# Side-chain replacements in a minibinder for an FCP1 homology domain

Target, from an FCP1 homology domain-containing protein of Candidatus Roizmanbacteria: MKKVLKIGFDLDGVILYNPVRIFRPLAKKFLKPIKASFLHQNKDSFYFPNSLFERWLWKILHKTSFRINTGYDDIKKLSKNKKIKMYLITGRYSFLGQDYHTWLKKISAKKTFIKCYYNKQNKQPNQFKEDMIKKLKLDIYVEDNWDIIEKLNHHTKAKIFWLTNILDRNIPYQLKFFSLLEVCRYLKKLV

Starting minibinder, 90 residues: SEEEEMFEELYSIIMESVDELINAIDDEISEVDDEDQDIKDAFKEIFQMFKEFKKELKKLKANGGNVKSLIKFTQNFLKKVFSYFINFDP

Computed backbone of the complex, before any changes:
């Protein structure tokens, strides 16, 4: 009998509001050939920025996570339930570590999450998240990036919750949510 | 109408995204070392591309644009930005 529900949350697009993620479905059609060209032979790999210019670009794209998402206060309240343990798990690369730690302070992460993890060793983001889901034996992981959700569903026993946006929510999937508040309401029913 | 509600929601999110990209680019430009002037100049060009796109989005809304035209206009802009990145050679 399972007494404690273990839940992991992504940072960008889940705990932090990032409206720029609306561009992901708009760009998907033409980004696939560009991604394959840059990666040369491995089109399943996530992009890692190698040049100084690309790292500046990546920093810009993460600075657009500019405020705490609506619903985080409800997640904080839910984290006080003894039947729930919450973890923060982000695919952010090592060169984003300063901004990551600043956000941990801003969201009072110690009051919500048992532990927080970021992709310091620069693994592929889906692989890092898969490894952490398995290591922590998470029951649930909350993610906004459909490409990562597809990969995680094939490789873990956890239920992967998808926070959609207005342009990608038509993709068939049972555990999709339009807001962090909806995720919180669903989680309350489980405990 | 549902079309008008979807247009307003999508327009708002796209405009907010453009504003946050403009702010983030401006912040990062201030952090680029003076000896990396070619990188600084590249981001200033991208900054201006987003500012012009913002003006064009406002025109599209004022002229009675719909969801389809908003999506197409934004996709064409994103292609323009990504083409700039691909051709950038510092």

The site is largely helical and hydrophobic. Binder helix 1 runs past target Ile166, Pro19, Phe23, Thr64, Lys63 and Trp56. Helix 2 meets target Leu52, Phe53 and Trp56, while helix 3 covers target Leu26, Phe30 and Phe53. All structures here are computed models, and the binding outcomes are predictions drawn from them, not measurements.

Each candidate is compared with the parent sequence, the best design so far, which changes only when a replacement is carried forward. Residues belong to the binder unless marked as the target's.

## Glu20Tyr

Does Glu20Tyr weaken or strengthen binding?

Result: It weakens predicted binding. In helix 1, Glu20 rests against target Thr64 and Phe66. Tyrosine keeps only the latter contact, and Glu28 stops packing against target Lys63. The ring may be too bulky here.

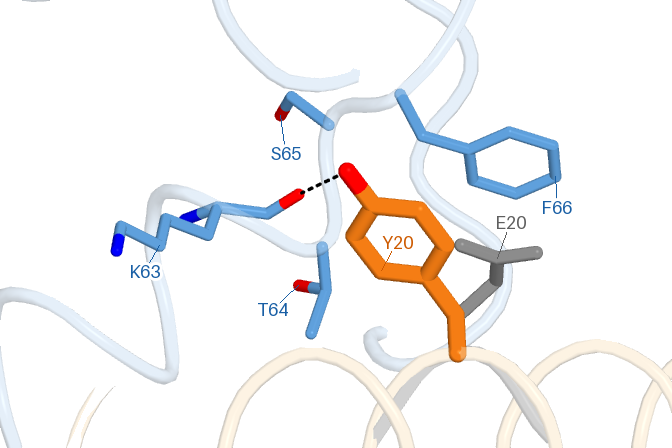
Glu20Tyr beside target Thr64 and Phe66, with the old side chain gray, the new one orange and target residues blue. These views use one predicted model apiece and draw its polar contacts as dashes; the discussion ignores those that don't recur across predictions.

## Ile14Glu + Leu78Ala

With Ile14Glu + Leu78Ala, would the complex be more or less stable?

Result: Less stable, in the model. Glu14 puts a charge against target Phe23, where isoleucine offers a nonpolar surface. In helix 3, Ala78 keeps target Phe30 but loses target Phe23 and Leu26. Ser17 and Leu21 also lose target Phe23. Either replacement could be responsible.

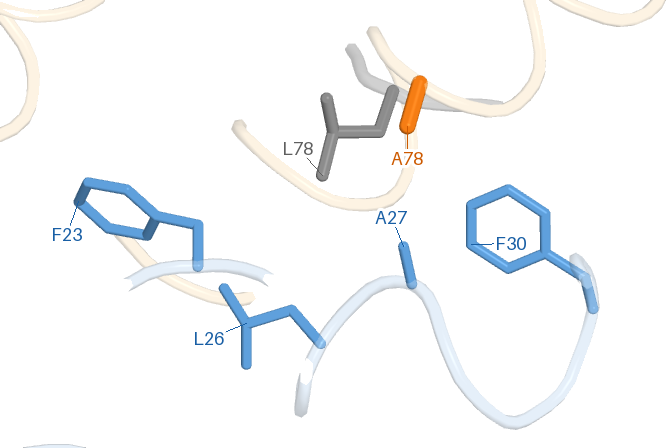
Leu78Ala with target Phe23, Leu26 and Phe30.

## Asp89Met

Is Asp89Met something I'd regret ordering?

Result: No, predicted binding improves, and Met89 is carried forward. Asp89, at the end of helix 3, has no steady partner, whereas methionine reaches target Phe38, Phe53 and Glu54. It probably extends the hydrophobic interface, and removing a negative charge near a glutamate may also help.

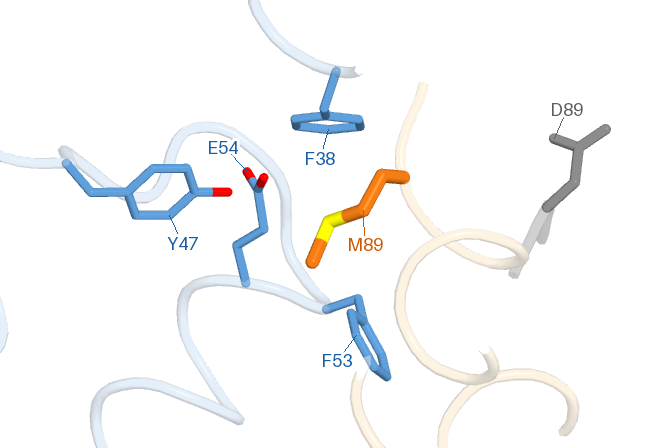
Asp89Met with target Phe38, Phe53 and Glu54, the old binder overlaid on the new pose.

## Glu20Ala + Pro90Gln

Does Glu20Ala + Pro90Gln weaken or strengthen binding?

Result: It strengthens predicted binding, and both replacements join the parent sequence. Alanine retains glutamate's contacts with target Thr64 and Phe66, suggesting that a small side chain suffices. Neither residue at terminal position 90 steadily touches the target. Asp27 loses target Lys63, and Met89 loses target Phe38. The gain cannot be assigned to either replacement alone.

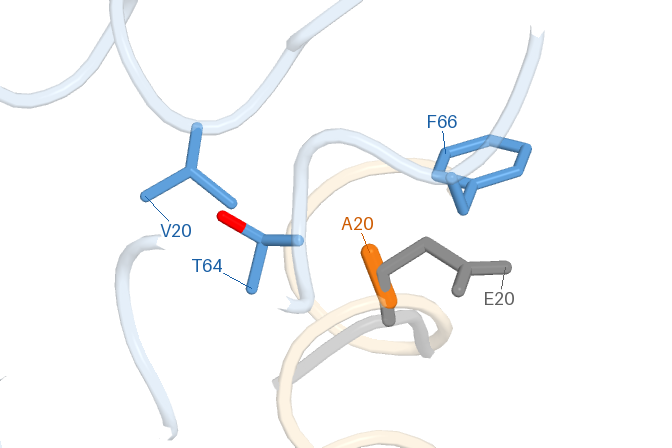
Glu20Ala with target Val20, Thr64 and Phe66.

## Met6Ala + Phe82Ala

Would Met6Ala + Phe82Ala make the complex more or less stable?

Result: About equally stable, by prediction. Ala6 gives up target Ile166, Leu10 loses target Ile22, and Ala82 only grazes target Phe30 and Leu31, which phenylalanine lies against. These contacts appear dispensable.

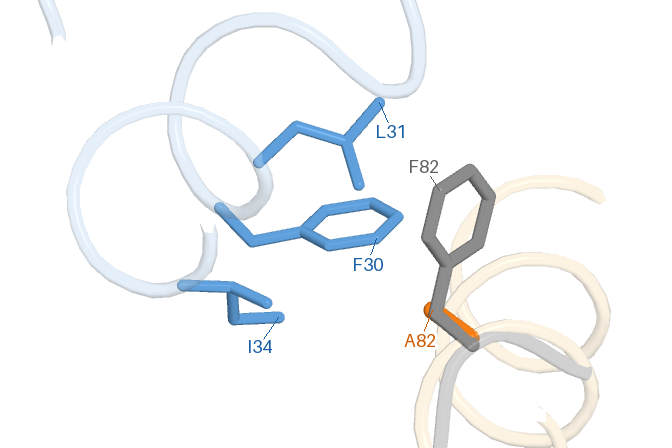
Phe82Ala with target Phe30, Leu31 and Ile34.

## Glu28Gln

Would I regret ordering Glu28Gln?

Result: Not really; predicted binding is essentially unchanged. Glutamine preserves this helix 1 position's packing against target Trp56, Ile60 and Lys63 but loses the salt bridge to the lysine. That charge pair seems to bring little net benefit.

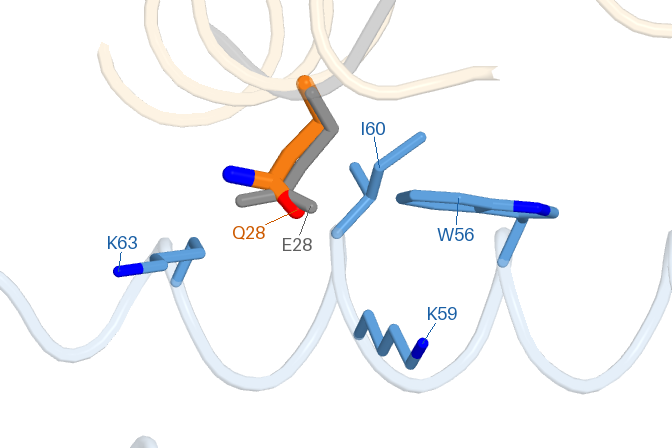
Glu28Gln with target Trp56, Ile60 and Lys63.

## Ala24Glu + Ile71Val

Does Ala24Glu + Ile71Val weaken or strengthen binding?

Result: It weakens modelled binding. Ala24 sits against target Ile60 and Lys63, and glutamate trades the isoleucine for target Thr64. In helix 3, Val71 keeps Ile71's contact with target Leu26. Crowding at position 24 is plausible, though the two effects are not separated.

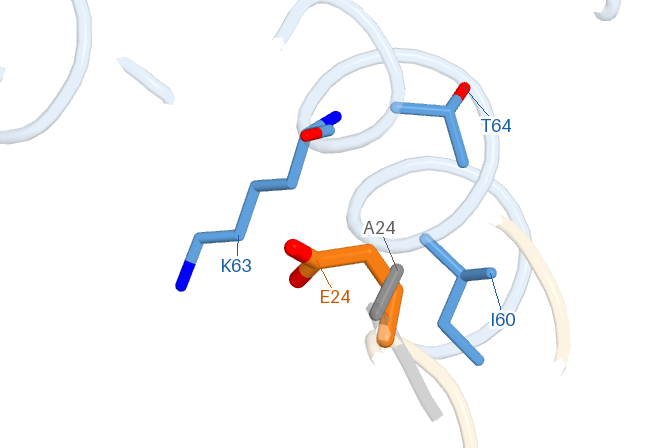
Ala24Glu with target Ile60, Lys63 and Thr64.

## Phe82Met

If Phe82Met went into the binder, would the complex be more or less stable?

Result: About equally stable in the model. Methionine holds target Leu31 and lets go of target Phe30. Like the earlier alanine, it suggests that this helix 3 position needs no aromatic ring.

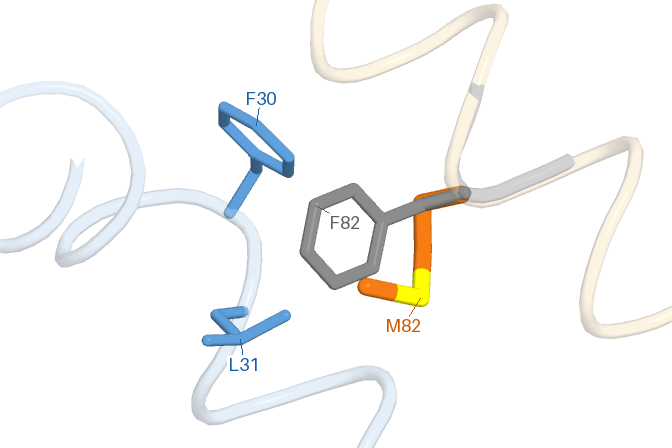
Phe82Met with target Phe30 and Leu31.

## Ala42Gln

Is Ala42Gln a replacement I'd regret ordering?

Result: Probably; predicted binding gets worse. Alanine and glutamine both merely brush target Phe53 from helix 2, so the contacts do not explain the decline.

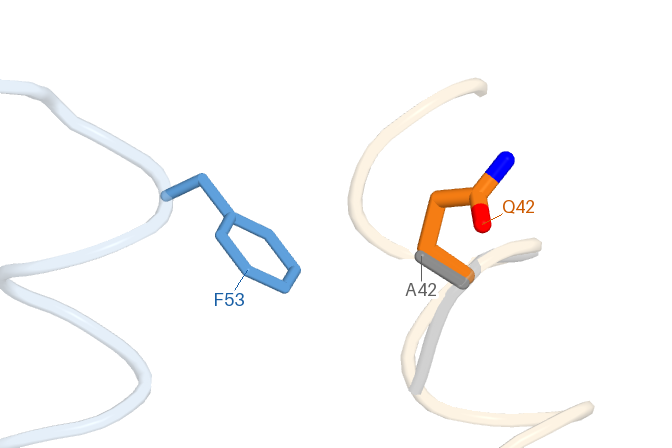
Ala42Gln with target Phe53.

## Leu10Ile

Does Leu10Ile weaken or strengthen binding?

Result: Neither; computed binding is about steady. Position 10 keeps target Leu167 and exchanges target Ile22 for target Ile166. Along the same helix, Ile14 picks up target Ile22 while Met6 loses target Ile166, so the shifts may cancel.

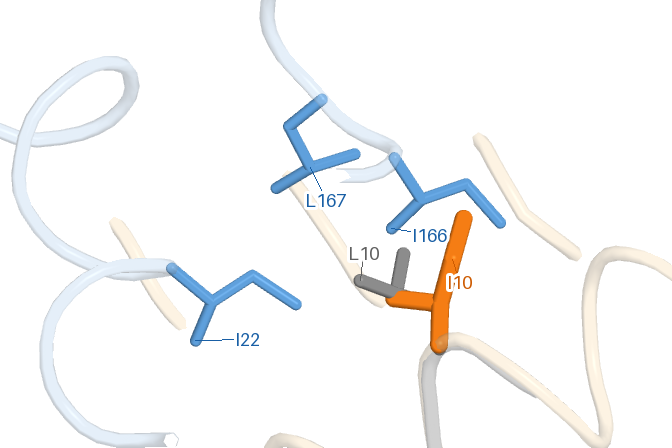
Leu10Ile with target Ile22, Ile166 and Leu167.

## Ser17Trp

With Ser17Trp, would the complex be more or less stable?

Result: Far less stable, by prediction. In mid-helix 1, serine nestles against target Pro19, Val20 and Phe23, hydrogen bonding to the backbone of the first two. Tryptophan touches all three but forms neither bond. Leu10 loses target Ile22, and Leu21 and Thr74 lose target Phe23, as though the large ring wedges the surfaces apart.

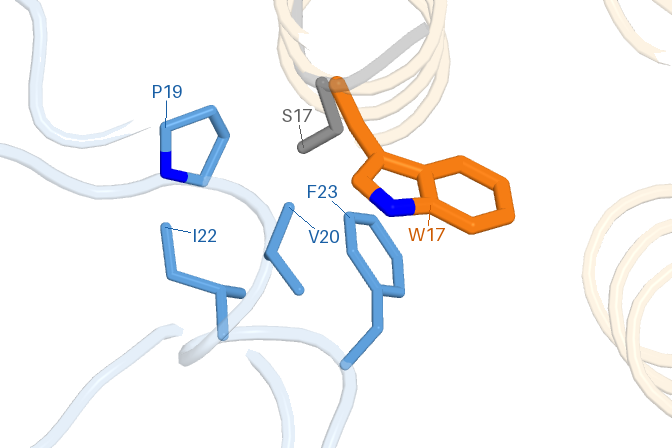
Ser17Trp with target Pro19, Val20 and Phe23.

## Leu21Val

Is Leu21Val something I'd regret ordering?

Result: Not really; expected binding stays about the same. Leucine fits against target Val20, Phe23 and Thr64, while the shorter valine misses the ring and only skims the other two. Full reach seems unnecessary at this helix 1 position.

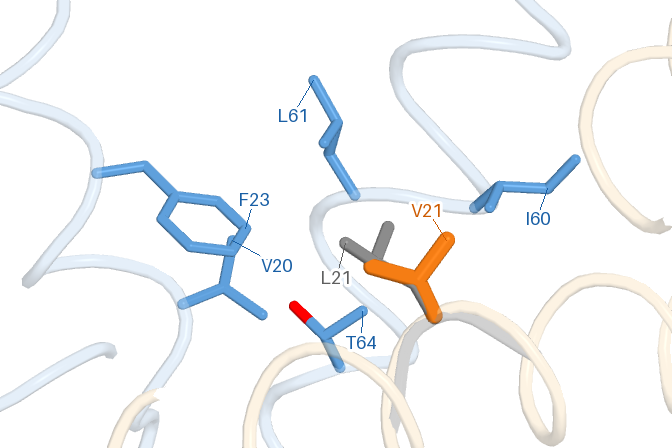
Leu21Val with target Val20, Phe23 and Thr64.

## Ala20Ile + Phe88Tyr

Does Ala20Ile + Phe88Tyr weaken or strengthen binding?

Result: It weakens predicted binding. Ile20 adds target Pro19 and Val20 to alanine's contacts, but Ser17 stops packing against target Pro19 and Ala24 loses target Ile60. Tyr88, like phenylalanine, meets target Phe53. Isoleucine may displace its neighbours, although the tyrosine hydroxyl could also carry a cost.

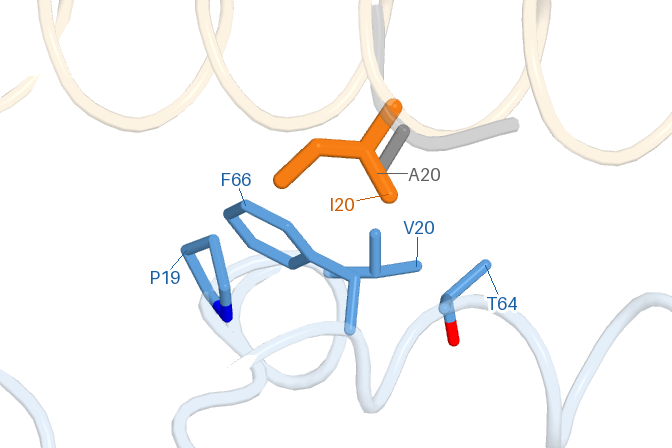
Ala20Ile with target Pro19, Val20, Thr64 and Phe66.

## Thr74Trp

Would Thr74Trp make the complex more or less stable?

Result: Less stable, as modelled. From helix 3, threonine touches target Phe23 and Leu26, and tryptophan keeps only the former. Ile13 gains target Phe23 while Ser17 and Leu21 lose it, suggesting that the bulk disrupts the fit around that ring.

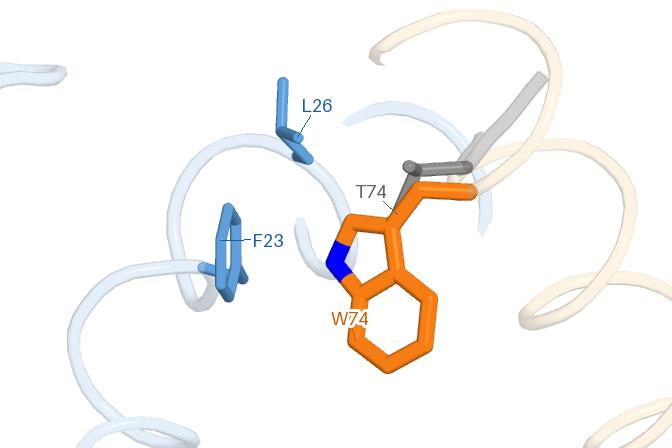
Thr74Trp with target Phe23 and Leu26.

## Lys79Met

Would I regret ordering Lys79Met?

Result: Not really; predicted binding hardly moves. Both side chains lie against target Phe30 from helix 3. Lysine probably uses its hydrocarbon stretch here, which methionine can mimic.

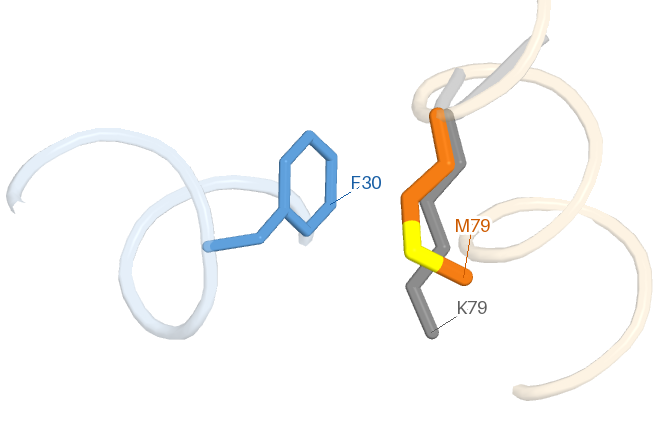
Lys79Met with target Phe30.

## Ser17Trp + Ile86Trp

Does Ser17Trp + Ile86Trp weaken or strengthen binding?

Result: It greatly weakens predicted binding. The hydrogen bonds to target Pro19 and Val20 again disappear. In helix 3, Trp86 keeps target Ile34 and swaps target Phe38 for target Ser37. Ser17Trp alone causes a large decline, so it could account for this one.

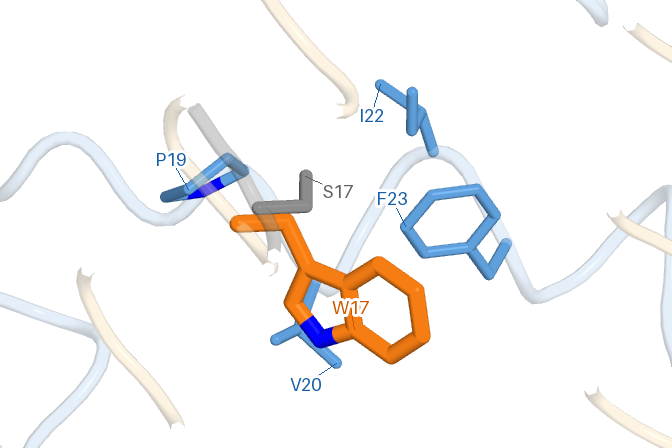
Ser17Trp with target Pro19, Val20, Ile22 and Phe23.

## Ala24Asn

If Ala24Asn went into the binder, would the complex be more or less stable?

Result: Far less stable, in the model. Asparagine keeps alanine's contacts with target Ile60 and Lys63 and even hydrogen bonds to their backbone, while Ile39 loses target Trp56. As may be true of glutamate here, accommodating a larger polar group seems to cost more than new contacts return.

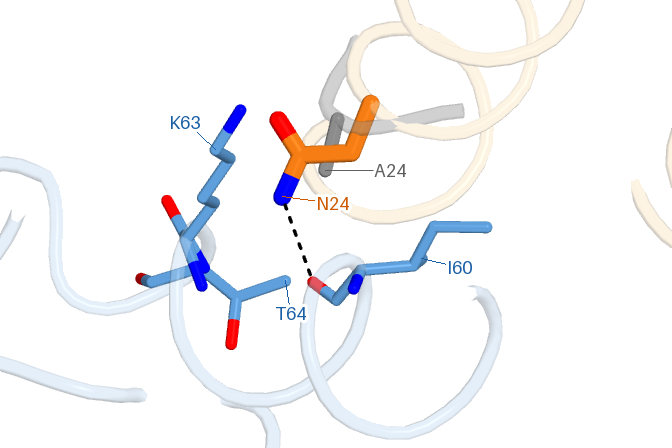
Ala24Asn with target Ile60, Lys63 and Thr64.

## Glu28Val

Is Glu28Val something I'd regret ordering?

Result: No, predicted binding improves, and Val28 is carried forward. Valine keeps the packing against target Trp56, Ile60 and Lys63. Glu31 takes over the salt bridge to that lysine, which Asp27 now touches too, though Ile39 loses target Trp56. Since uncharged glutamine brings no gain, valine's compact nonpolar surface is a likelier cause than charge removal alone.

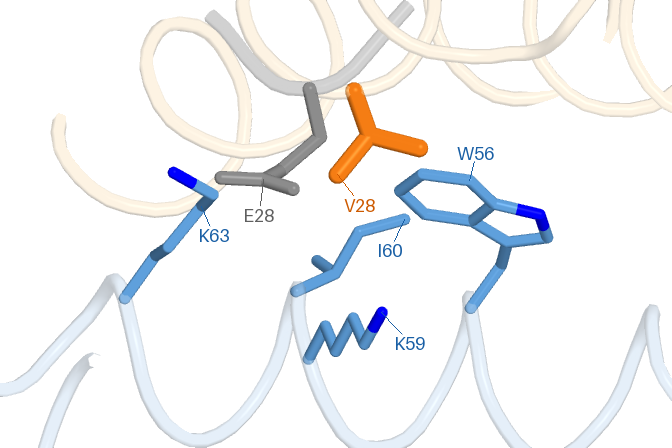
Glu28Val with target Trp56, Ile60 and Lys63.

## Glu20Ala + Glu28Val + Asp89Met + Pro90Gln

This combination is the best of the series, with a confidently modelled interface and far better predicted binding than the start.

Final sequence: SEEEEMFEELYSIIMESVDALINAIDDVISEVDDEDQDIKDAFKEIFQMFKEFKKELKKLKANGGNVKSLIKFTQNFLKKVFSYFINFMQ

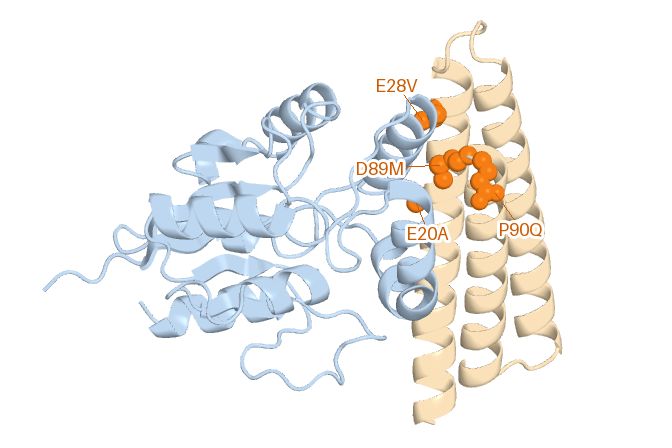
The whole final complex, with the target pale blue, the binder pale orange and side chains that differ from the start as orange spheres.

## What this target wants from a binder

The predictions favor small side chains where helix 1 meets the target closely: Ser17 for hydrogen bonds to the backbone of target Pro19 and Val20, Ala24 against target Ile60 and Lys63, and probably alanine at position 20. They favor nonpolar side chains at position 28, with valine beside target Trp56, and at position 89, with methionine beside target Phe53. Ile14, Thr74 and Leu78 around target Phe23 appear worth keeping, although positions 14 and 78 are tested only together.

Positions 6, 10, 21, 79 and 82 tolerate the nonpolar replacements tried. The models argue most strongly against tryptophan at 17 and asparagine at 24, and also against tyrosine at 20, glutamine at 42 and tryptophan at 74. An extra contact or hydrogen bond does not by itself mean better predicted binding.